Greasy Patch, Charged Rim: Designing an Antibody Fv Against a Bacterial Monooxygenase

The target is an antibiotic biosynthesis monooxygenase from Pseudonocardia, and the site on it poses a mixed chemical problem. At its center is a greasy surface, built from a helix and the strand beside it. Around that lie several arginines and a few acids. A binder has to bury oily side chains in the middle, satisfy charges at the edge, and avoid setting like against like.

Nobody has made or tested any of the binders described here: structures and binding effects alike are computed.

Target sequence: MNEIGAVLRIARFEVPDAAVDEFLDGLRVTHDMLGGLPGCGQNLLLEGQPGDGSTPLLTVVEWADDAAFAAARREAQRAQEAAGFSPIRTIARLGVAADAGVYRVRPWR

The binder is an antibody Fv, with a heavy chain (VH) and a light chain (VL). Residues are numbered sequentially along each chain, so the numbers may differ from standard antibody schemes.

Starting design: VH: EVQLVESGGNLVQPGGSLRLSCEVSGFPVSSLSMSWVRQAPGQGLEWLSIIRPRGETYYAESVKDRFTISRPDSKNTLYLQMNSLRAEDTGTYFCARSDWWLLNAMDVWGQGTTVTVSS VL: DIQMTQSPSSLSASVGDRVTITCQASQDIGTYLNWYQQKPGKAPKLLIYGADLLQTGVSSKFSGSGSGTHFTLTISSLQPEDIATYYCQQNYTNTPSFGGGTKVEIK

Here is the predicted structure of the unmutated complex.
Amino acid sequence: MNEIGAVLRIARFEVPDAAVDEFLDGLRVTHDMLGGLPGCGQNLLLEGQPGDGSTPLLTVVEWADDAAFAAARREAQRAQEAAGFSPIRTIARLGVAADAGVYRVRPWR
Amino acid sequence: EVQLVESGGNLVQPGGSLRLSCEVSGFPVSSLSMSWVRQAPGQGLEWLSIIRPRGETYYAESVKDRFTISRPDSKNTLYLQMNSLRAEDTGTYFCARSDWWLLNAMDVWGQGTTVTVSS
Amino acid sequence: DIQMTQSPSSLSASVGDRVTITCQASQDIGTYLNWYQQKPGKAPKLLIYGADLLQTGVSSKFSGSGSGTHFTLTISSLQPEDIATYYCQQNYTNTPSFGGGTKVEIK
Repeated sequence: MNEIGAVLRIARFEVPDAAVDEFLDGLRVTHDMLGGLPGCGQNLLLEGQPGDGSTPLLTVVEWADDAAFAAARREAQRAQEAAGFSPIRTIARLGVAADAGVYRVRPWR
Repeated sequence: EVQLVESGGNLVQPGGSLRLSCEVSGFPVSSLSMSWVRQAPGQGLEWLSIIRPRGETYYAESVKDRFTISRPDSKNTLYLQMNSLRAEDTGTYFCARSDWWLLNAMDVWGQGTTVTVSS
Repeated sequence: DIQMTQSPSSLSASVGDRVTITCQASQDIGTYLNWYQQKPGKAPKLLIYGADLLQTGVSSKFSGSGSGTHFTLTISSLQPEDIATYYCQQNYTNTPSFGGGTKVEIK
């Protein structure tokens, strides 16, 4: 396990309750593909408590290093273009709020 | 079609106030992070402020406590309230969208609105 | 605050030349580095994100490289439509910042 040097992409979504099933179907397709790429470690979907008509979701994907992450981003872009899928158009259509960051492991001690 | 259109730029005196608007079409203004960026005449780009989807706001030190970013739910519009304006605030003000899919890079920009602060 | 230093501040090159622009960060920013193109009187346009990832619809003559504190943007064959000012930007922190820009002209 290469905890130092690992790159984690964490995305947060607020998904209207009526759109959760459709949004999850799209995430599953994308994250199944990501899980098959070189250097992919953890590949988690987390669900928070629903409230005010929406459900918070979090995705956590671990990559072995910067090179694996960059290669995965290029492959994801290629795959979405081939399928005619637009993540931005999808969140706009479904009313999803989306944010993401890239993190590195910070040792406790 | 995604579009950002700024308005409200004007000539104002030092110490004055001005509110800029950025009309957002093609996506809900709260779906992605939105920023204001300015450019003084003949100068480079200066990031000013961001509001994230959850409502968190951040400001450049140069405008902190004078400028306020907001996006009231009713109009799909981003605002920048500018108070205590100074000559160095003169410039073109752009709004920009940050795309979570593109690692928060600013992928869509408006054409800008011009603010002039002079006596 | 993270300071971004671009060099050169301006350059002139011939049509077809390979052009390299550099950007230095005042601290390690990983690959949180973006490149924008701005033509006179226009809004900036995203070229490269994440240091080396090409935005959809941008010509492959643009390429980026680097990590940590030193980054480059390369134009493989300069053409008249590439006359612009180029900016790097760090978005490592919640308060992103731009480099001072590199104005590119053709001789």

In the starting model, VH Trp100 covers much of the greasy center, touching the target's Phe13, Pro87, Ile88, Ile91 and Ala98. VH Trp101 sits against the target's Gln80 and Pro87. At the rim, VH Arg52 forms a salt bridge with the target's Asp99, and VL Asp52 forms one with the target's Arg74.

Each step below changes the baseline, meaning the best design so far. A variant replaces the baseline only if its predicted binding is better.

1. Q: VH Pro53 sits in CDR-H2 and rests against the target's Asp99. So if I introduce VH Pro53Tyr, does predicted binding go down?

A: Yes, it drops, and the baseline stays as it was. The puzzle is that Tyr53 touches more of the target than proline does, reaching Arg12, Ala97, Ala98 and Asp99. Nearby, VH Arg54 loses its contact with the target's Arg12, while VH Arg52 now lies close to that same arginine. The contacts don't clearly explain the loss. They do show that a bigger footprint is no guarantee of better predicted binding.

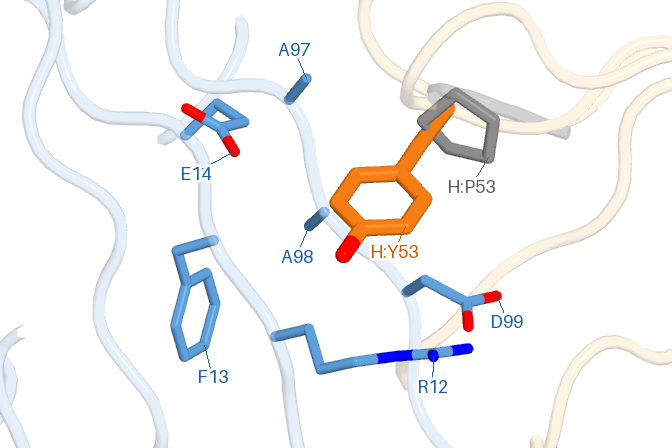
VH Pro53Tyr beside the target's Arg12, Ala98 and Asp99, with the old side chain in gray, the new one in orange and the target's residues in blue. Each close-up shows one of several predicted models, with close polar atoms joined by dashes; some don't hold up in repeat predictions, and the text doesn't count them.

2. Q: VL Asn94 is in CDR-L3 and has no lasting contact with the target. Is predicted binding to the target worse or better with VL Asn94Ser?

A: Neither; it is unchanged, and the baseline stands. Ser94 makes no lasting contact either. Swapping one small polar side chain for another, away from the target, probably gives the interface little to notice.

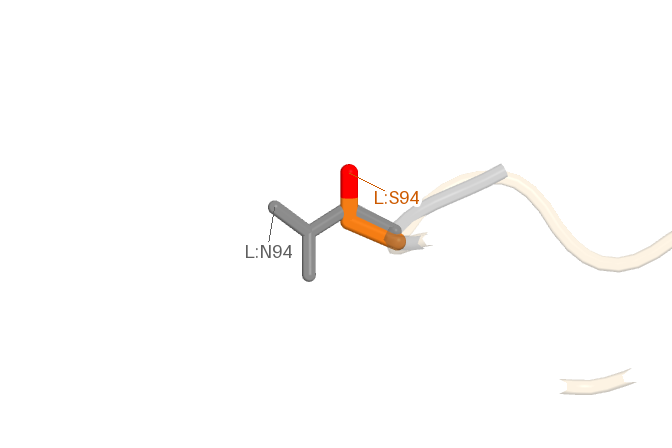
VL Asn94Ser, with no target residue close enough to be drawn.

3. Q: Two neighbors in CDR-H1 change together here. VH Ser30 only grazes the target's Ala97. VH Ser31 does more: its side chain hydrogen-bonds to the backbone of the target's Val96, and its backbone pairs with that of Ala98. Does VH Ser30Gly + Ser31Ala weaken or strengthen predicted binding to the target?

A: Neither; it's steady, so the baseline is kept. Gly30 still just grazes Ala97. Ala31 can no longer make the side-chain hydrogen bond, but the backbone pairing with Ala98 survives. That retained pairing may be why the pair of mutations costs so little.

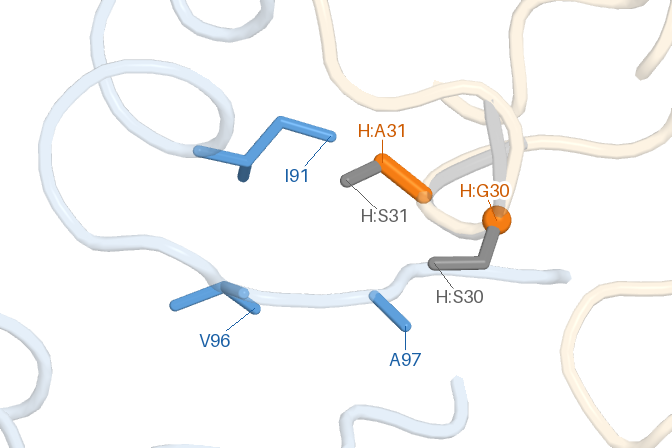
VH Ser30Gly + Ser31Ala near the target's Ile91, Val96 and Ala97.

4. Q: VH Leu32, in CDR-H1, nestles against the target's Ile88, Ile91 and Ala98. VH Asn104, in CDR-H3, uses its side chain to hydrogen-bond to the backbone of the target's Ala100. Real talk, is VH Leu32Phe + Asn104Gly bad news for predicted binding?

A: Yes, predicted binding suffers, and the baseline holds its place. Phe32 keeps Ile88 and Ile91 but loses Ala98. Gly104 has no side chain to offer and makes no lasting contact, although VH Leu102 now touches Ile88. The missing hydrogen bond is a plausible cause, but with two mutations made at once, this step can't divide the blame.

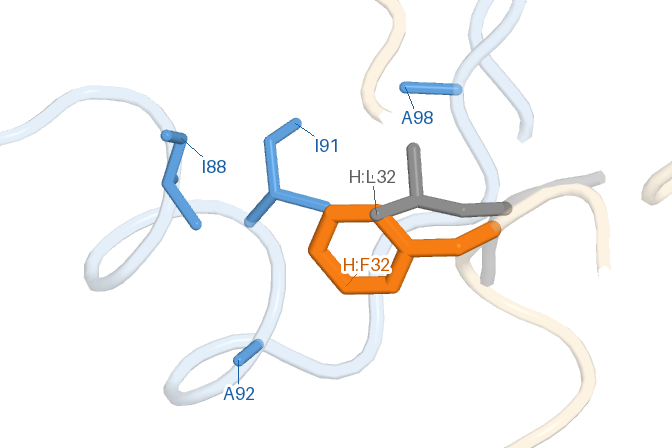
VH Leu32Phe, from the double mutant, near the target's Ile88, Ile91, Ala92 and Ala98.

5. Q: VH Phe27, at the start of CDR-H1, lightly brushes the target's Ala92. Tell me whether the VH Phe27Met variant is predicted to gain or lose affinity for the target.

A: Neither; its predicted affinity is unchanged, and the baseline carries on. Met27 makes a firmer contact with Ala92, and VH Glu1 comes to rest against the target's Arg89. Those extras bring no visible benefit. Both side chains are large and nonpolar, which may be all this edge position asks for.

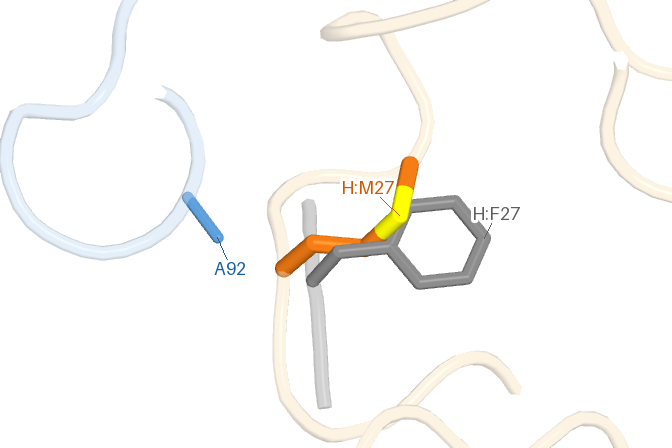
VH Phe27Met beside the target's Ala92.

6. Q: VH Ser31 returns, this time alone. Its side chain holds the backbone of the target's Val96, while its backbone pairs with Ala98. So if I introduce VH Ser31Ala, does predicted binding go down?

A: No, it holds steady, and the baseline is unchanged. As in step 3, the side-chain hydrogen bond to Val96 disappears and the backbone pairing with Ala98 remains. Tested by itself, the serine's hydroxyl looks dispensable in the model, perhaps because the backbone does the more important work here.

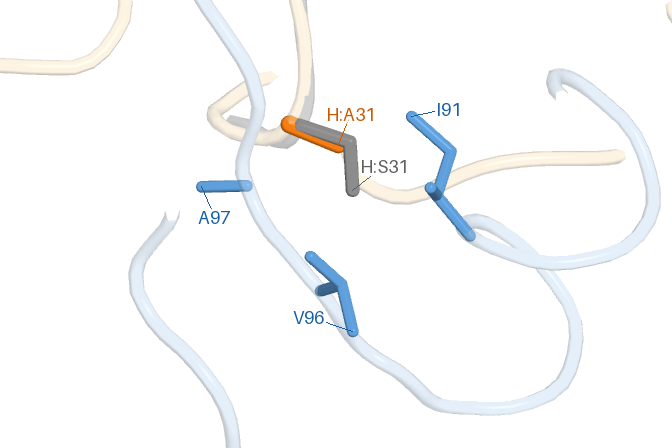
VH Ser31Ala near the target's Ile91, Val96 and Ala97.

7. Q: VH Asn104 is also back as a single change. Its side chain hydrogen-bonds to the backbone of the target's Ala100. Is predicted binding to the target worse or better with VH Asn104Ser?

A: Worse, so the baseline remains. Ser104 is still polar, but it is shorter and manages only a glancing touch on Ala100, without the hydrogen bond. The likely reason is reach. This also shows that a change at position 104 is enough by itself to hurt predicted binding, though it leaves the effect of Leu32Phe in step 4 unsettled.

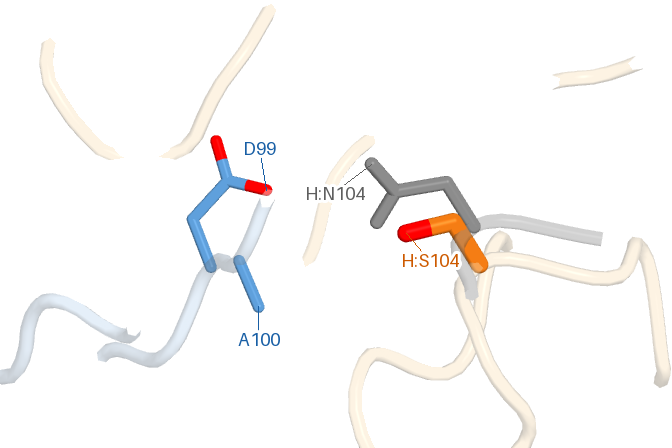
VH Asn104Ser beside the target's Asp99 and Ala100.

8. Q: VH Pro53, resting against the target's Asp99, now gives way to an acid. Does VH Pro53Glu weaken or strengthen predicted binding to the target?

A: It weakens it, and by a large margin; the baseline stays. The model no longer settles on a dependable way for this variant to dock, so there are no new contacts to interpret. A reasonable inference is charge: glutamate brings a negative group to a spot where the target already presents the negative Asp99.

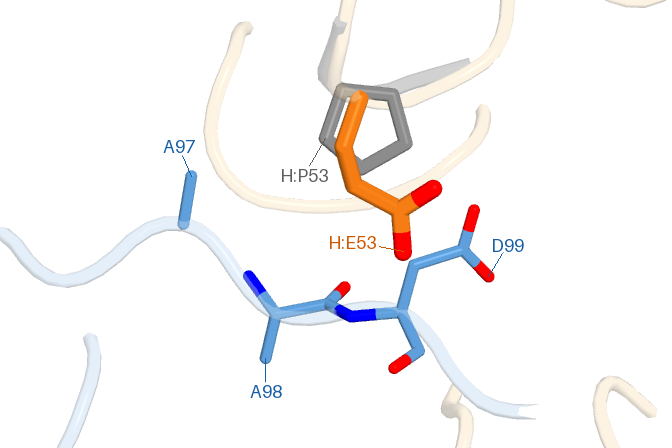
VH Pro53Glu, laid onto the earlier design's pose, near the target's Ala97, Ala98 and Asp99.

9. Q: VH Asp99, in CDR-H3, lies against the target's Ile88. (It is a different residue from the target's own Asp99.) Real talk, is VH Asp99Val bad news for predicted binding?

A: Yes, predicted binding suffers badly, and the baseline is retained. On paper, greasy valine should suit an isoleucine better than aspartate does. Yet the model finds no reliable docked arrangement for the variant. The listed contact doesn't explain this, so the aspartate may matter in some way that the contact fails to show.

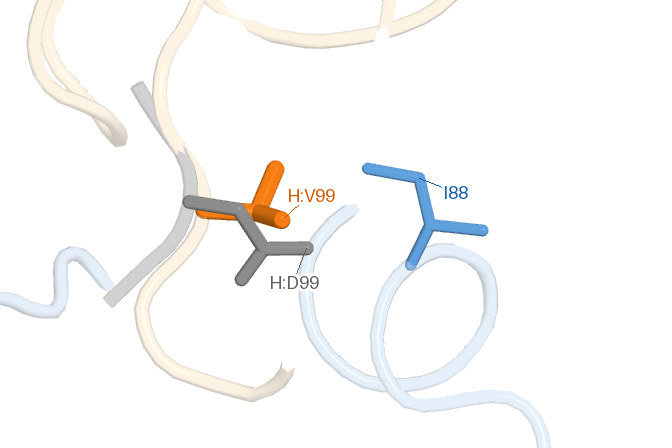
VH Asp99Val beside the target's Ile88.

10. Q: VH Asn104, with its side-chain hydrogen bond to the backbone of the target's Ala100, can also be made longer instead of shorter. Tell me whether the VH Asn104Gln variant is predicted to gain or lose affinity for the target.

A: Neither; predicted affinity is unchanged, and the baseline stands. Gln104 keeps the hydrogen bond to Ala100's backbone and adds another to the target's Asp99. The addition brings no evident gain. Across the three single or paired changes here, predicted binding holds where the Ala100 bond is kept and falls where it is lost.

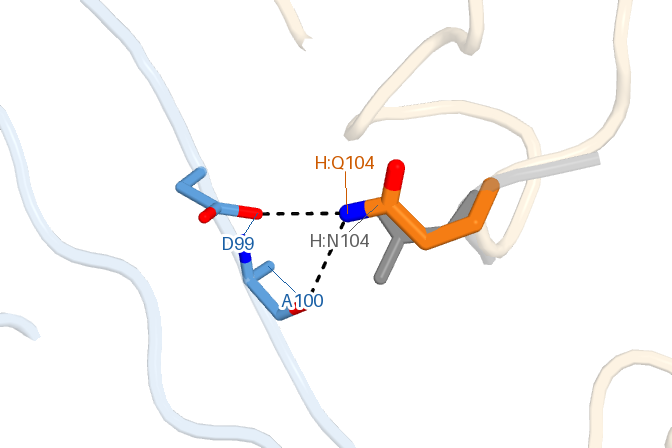
VH Asn104Gln beside the target's Asp99 and Ala100.

11. Q: VH Arg52, in CDR-H2, forms a salt bridge with the target's Asp99. So if I introduce VH Arg52Lys, does predicted binding go down?

A: No, it holds steady, and the baseline is kept. Lys52 makes the same salt bridge with Asp99. The positive charge seems to be what counts, with either basic side chain able to supply it.

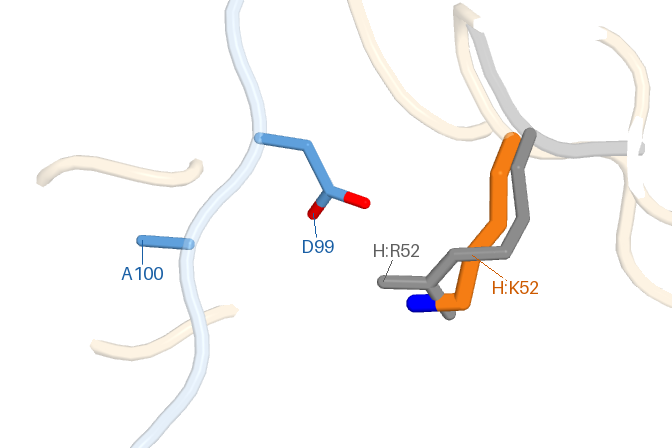
VH Arg52Lys beside the target's Asp99 and Ala100.

12. Q: Two distant VH positions change together. Arg54, in CDR-H2, forms a salt bridge with the target's Glu14 but also crowds the target's Arg12, another positive charge. Leu103, in CDR-H3, only skims the target's Arg9, Phe69 and Val102. Is predicted binding to the target worse or better with VH Arg54Ser + Leu103Tyr?

A: Better, and the double mutant becomes the new baseline. Ser54 makes no lasting contact, so both the salt bridge and the crowding are gone. Tyr103 settles against Arg9, Phe69 and Arg73. Elsewhere, VH Trp101 meets the target's Thr30, and VL Thr31 hydrogen-bonds to Arg73. An aromatic side chain plausibly suits Phe69 and its arginine neighbors, but the gain belongs to the pair, since neither mutation is tried alone.

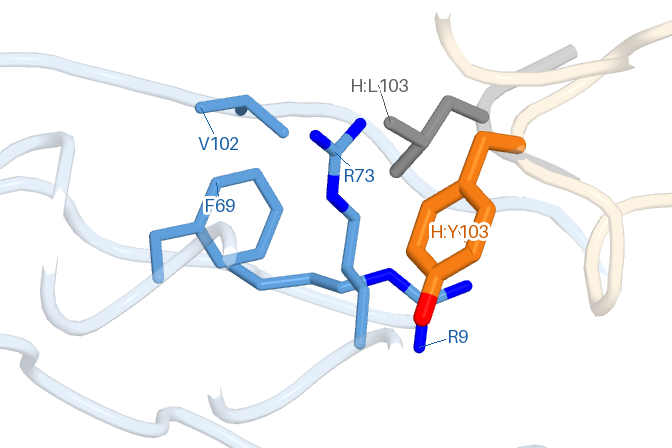
VH Leu103Tyr, from the double mutant, near the target's Arg9, Phe69, Arg73 and Val102.

13. Q: In the new baseline, VH Tyr103 lies against the target's Arg9, Phe69 and Arg73. Does VH Tyr103Lys weaken or strengthen predicted binding to the target?

A: It weakens it severely, and the baseline from step 12 stays. The model has no trustworthy docked position for this variant. Like charge is the likely problem: lysine puts a positive group where the target already has two arginines, and the aromatic ring is lost as well.

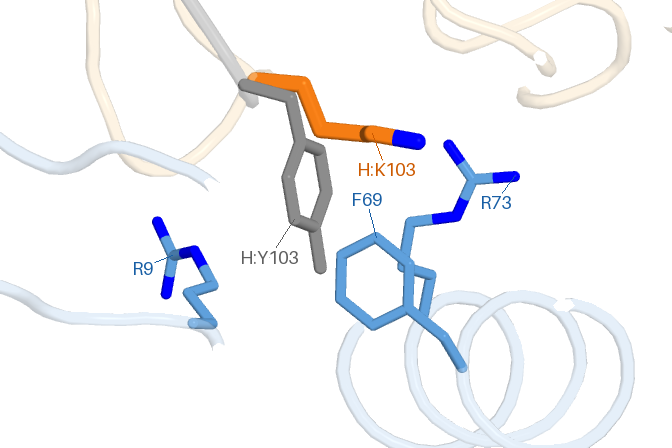
VH Tyr103Lys, laid onto the earlier design's pose, near the target's Arg9, Phe69 and Arg73.

14. Q: VH Ser31 still has its side-chain hydrogen bond to the backbone of the target's Val96 and its backbone pairing with Ala98. Real talk, is VH Ser31Leu bad news for predicted binding?

A: No, good news: predicted binding rises, and this variant becomes the baseline. Leu31 gives up the side-chain hydrogen bond but spreads over the target's Gly95, Val96 and Ala97, and the backbone pairing with Ala98 remains. VH Phe27 also makes contact with Ile88. The likely reason is that a larger greasy side chain suits this nonpolar stretch, whereas alanine, neutral in step 6, is too small to cover it.

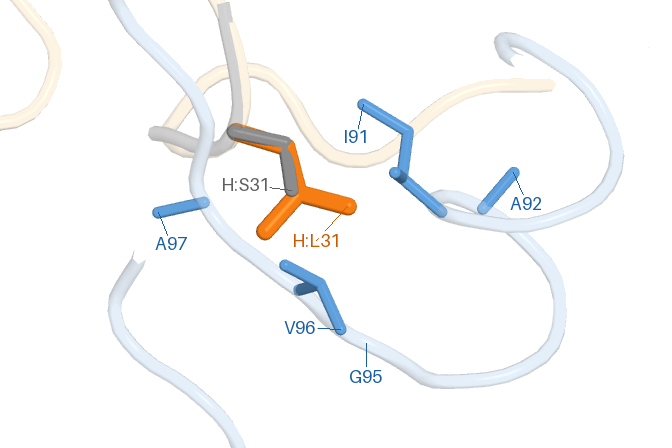
VH Ser31Leu near the target's Ile91, Ala92, Gly95, Val96 and Ala97.

15. Q: In the current baseline, VL Tyr32, in CDR-L1, leans on the target's Phe69 and Val102. Tell me whether the VL Tyr32Glu variant is predicted to gain or lose affinity for the target.

A: It gains predicted affinity and becomes the baseline. Glu32 gives up Phe69, keeps Val102 and forms a salt bridge with the target's Arg73. The backbone of VL Thr31 also hydrogen-bonds to Arg73. Opposite charges offer a simple explanation: an acid suits a site this rich in arginine.

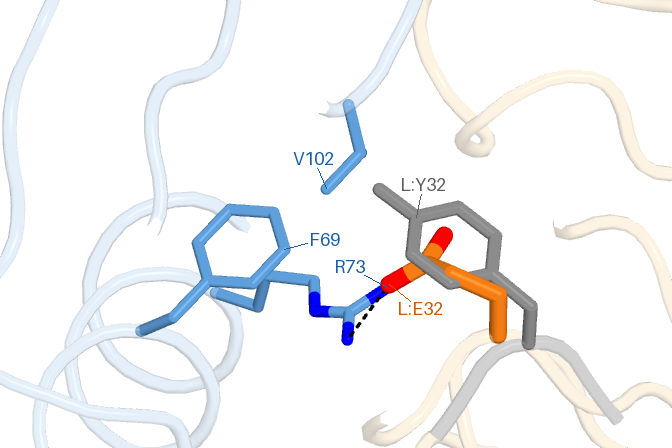
VL Tyr32Glu near the target's Phe69, Arg73 and Val102.

The best design overall is therefore the one from step 15. It carries VH Ser31Leu, Arg54Ser and Leu103Tyr together with VL Tyr32Glu, and its predicted binding is far better than that of the starting design.

Final design: VH: EVQLVESGGNLVQPGGSLRLSCEVSGFPVSLLSMSWVRQAPGQGLEWLSIIRPSGETYYAESVKDRFTISRPDSKNTLYLQMNSLRAEDTGTYFCARSDWWLYNAMDVWGQGTTVTVSS VL: DIQMTQSPSSLSASVGDRVTITCQASQDIGTELNWYQQKPGKAPKLLIYGADLLQTGVSSKFSGSGSGTHFTLTISSLQPEDIATYYCQQNYTNTPSFGGGTKVEIK

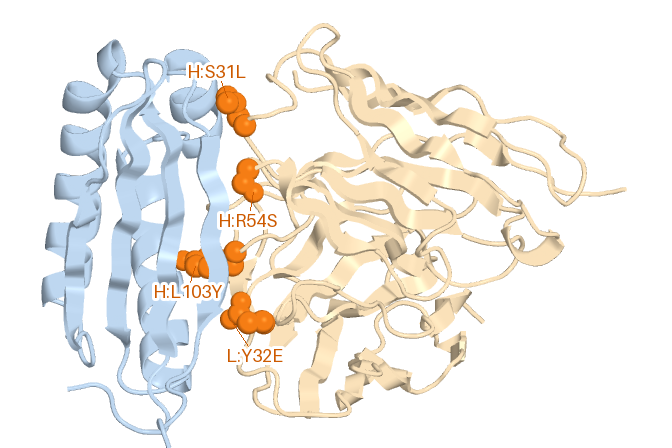
The whole final complex, with the target in pale blue, the binder in pale orange and the side chains that differ from the start shown as orange spheres.

What does this target want from a binder? At its greasy center, the predictions favor broad nonpolar cover. In the final model, VH Trp100 supplies most of it, with help from Trp101, Leu32 and Phe27. The two tryptophans are never varied, so their importance is inferred from contacts alone. Position 27 accepts methionine as well as phenylalanine. At VH 31, leucine is favored over serine or alanine, which score alike in the predictions.

Along the strand edge, the needs are more specific. VH 52 wants a positive charge to meet the target's Asp99, and arginine or lysine will do. VH 104 wants a polar side chain long enough to hydrogen-bond to Ala100's backbone: asparagine and glutamine manage it, while serine falls short. VH 53 is best left as proline, since tyrosine is worse and glutamate far worse.

Near the target's Arg9 and Arg73, the predictions favor an aromatic tyrosine at VH 103 and an acid at VL 32. The benefit of Tyr103 arrives together with Arg54Ser, so its own share is unknown, but lysine in its place is strongly disfavored. VL Asp52, which pairs with Arg74, fits the same pattern of acid meeting arginine, though it is never varied.

The main things to avoid are a negative charge beside the target's Asp99, a positive one beside its arginines, and the loss of VH Asp99, whose role remains unexplained. VL 94 and VH 30 appear to matter little, judging by the small changes tried there. The broader lesson is to match the character of each patch, because extra contacts alone do not reliably improve predicted binding.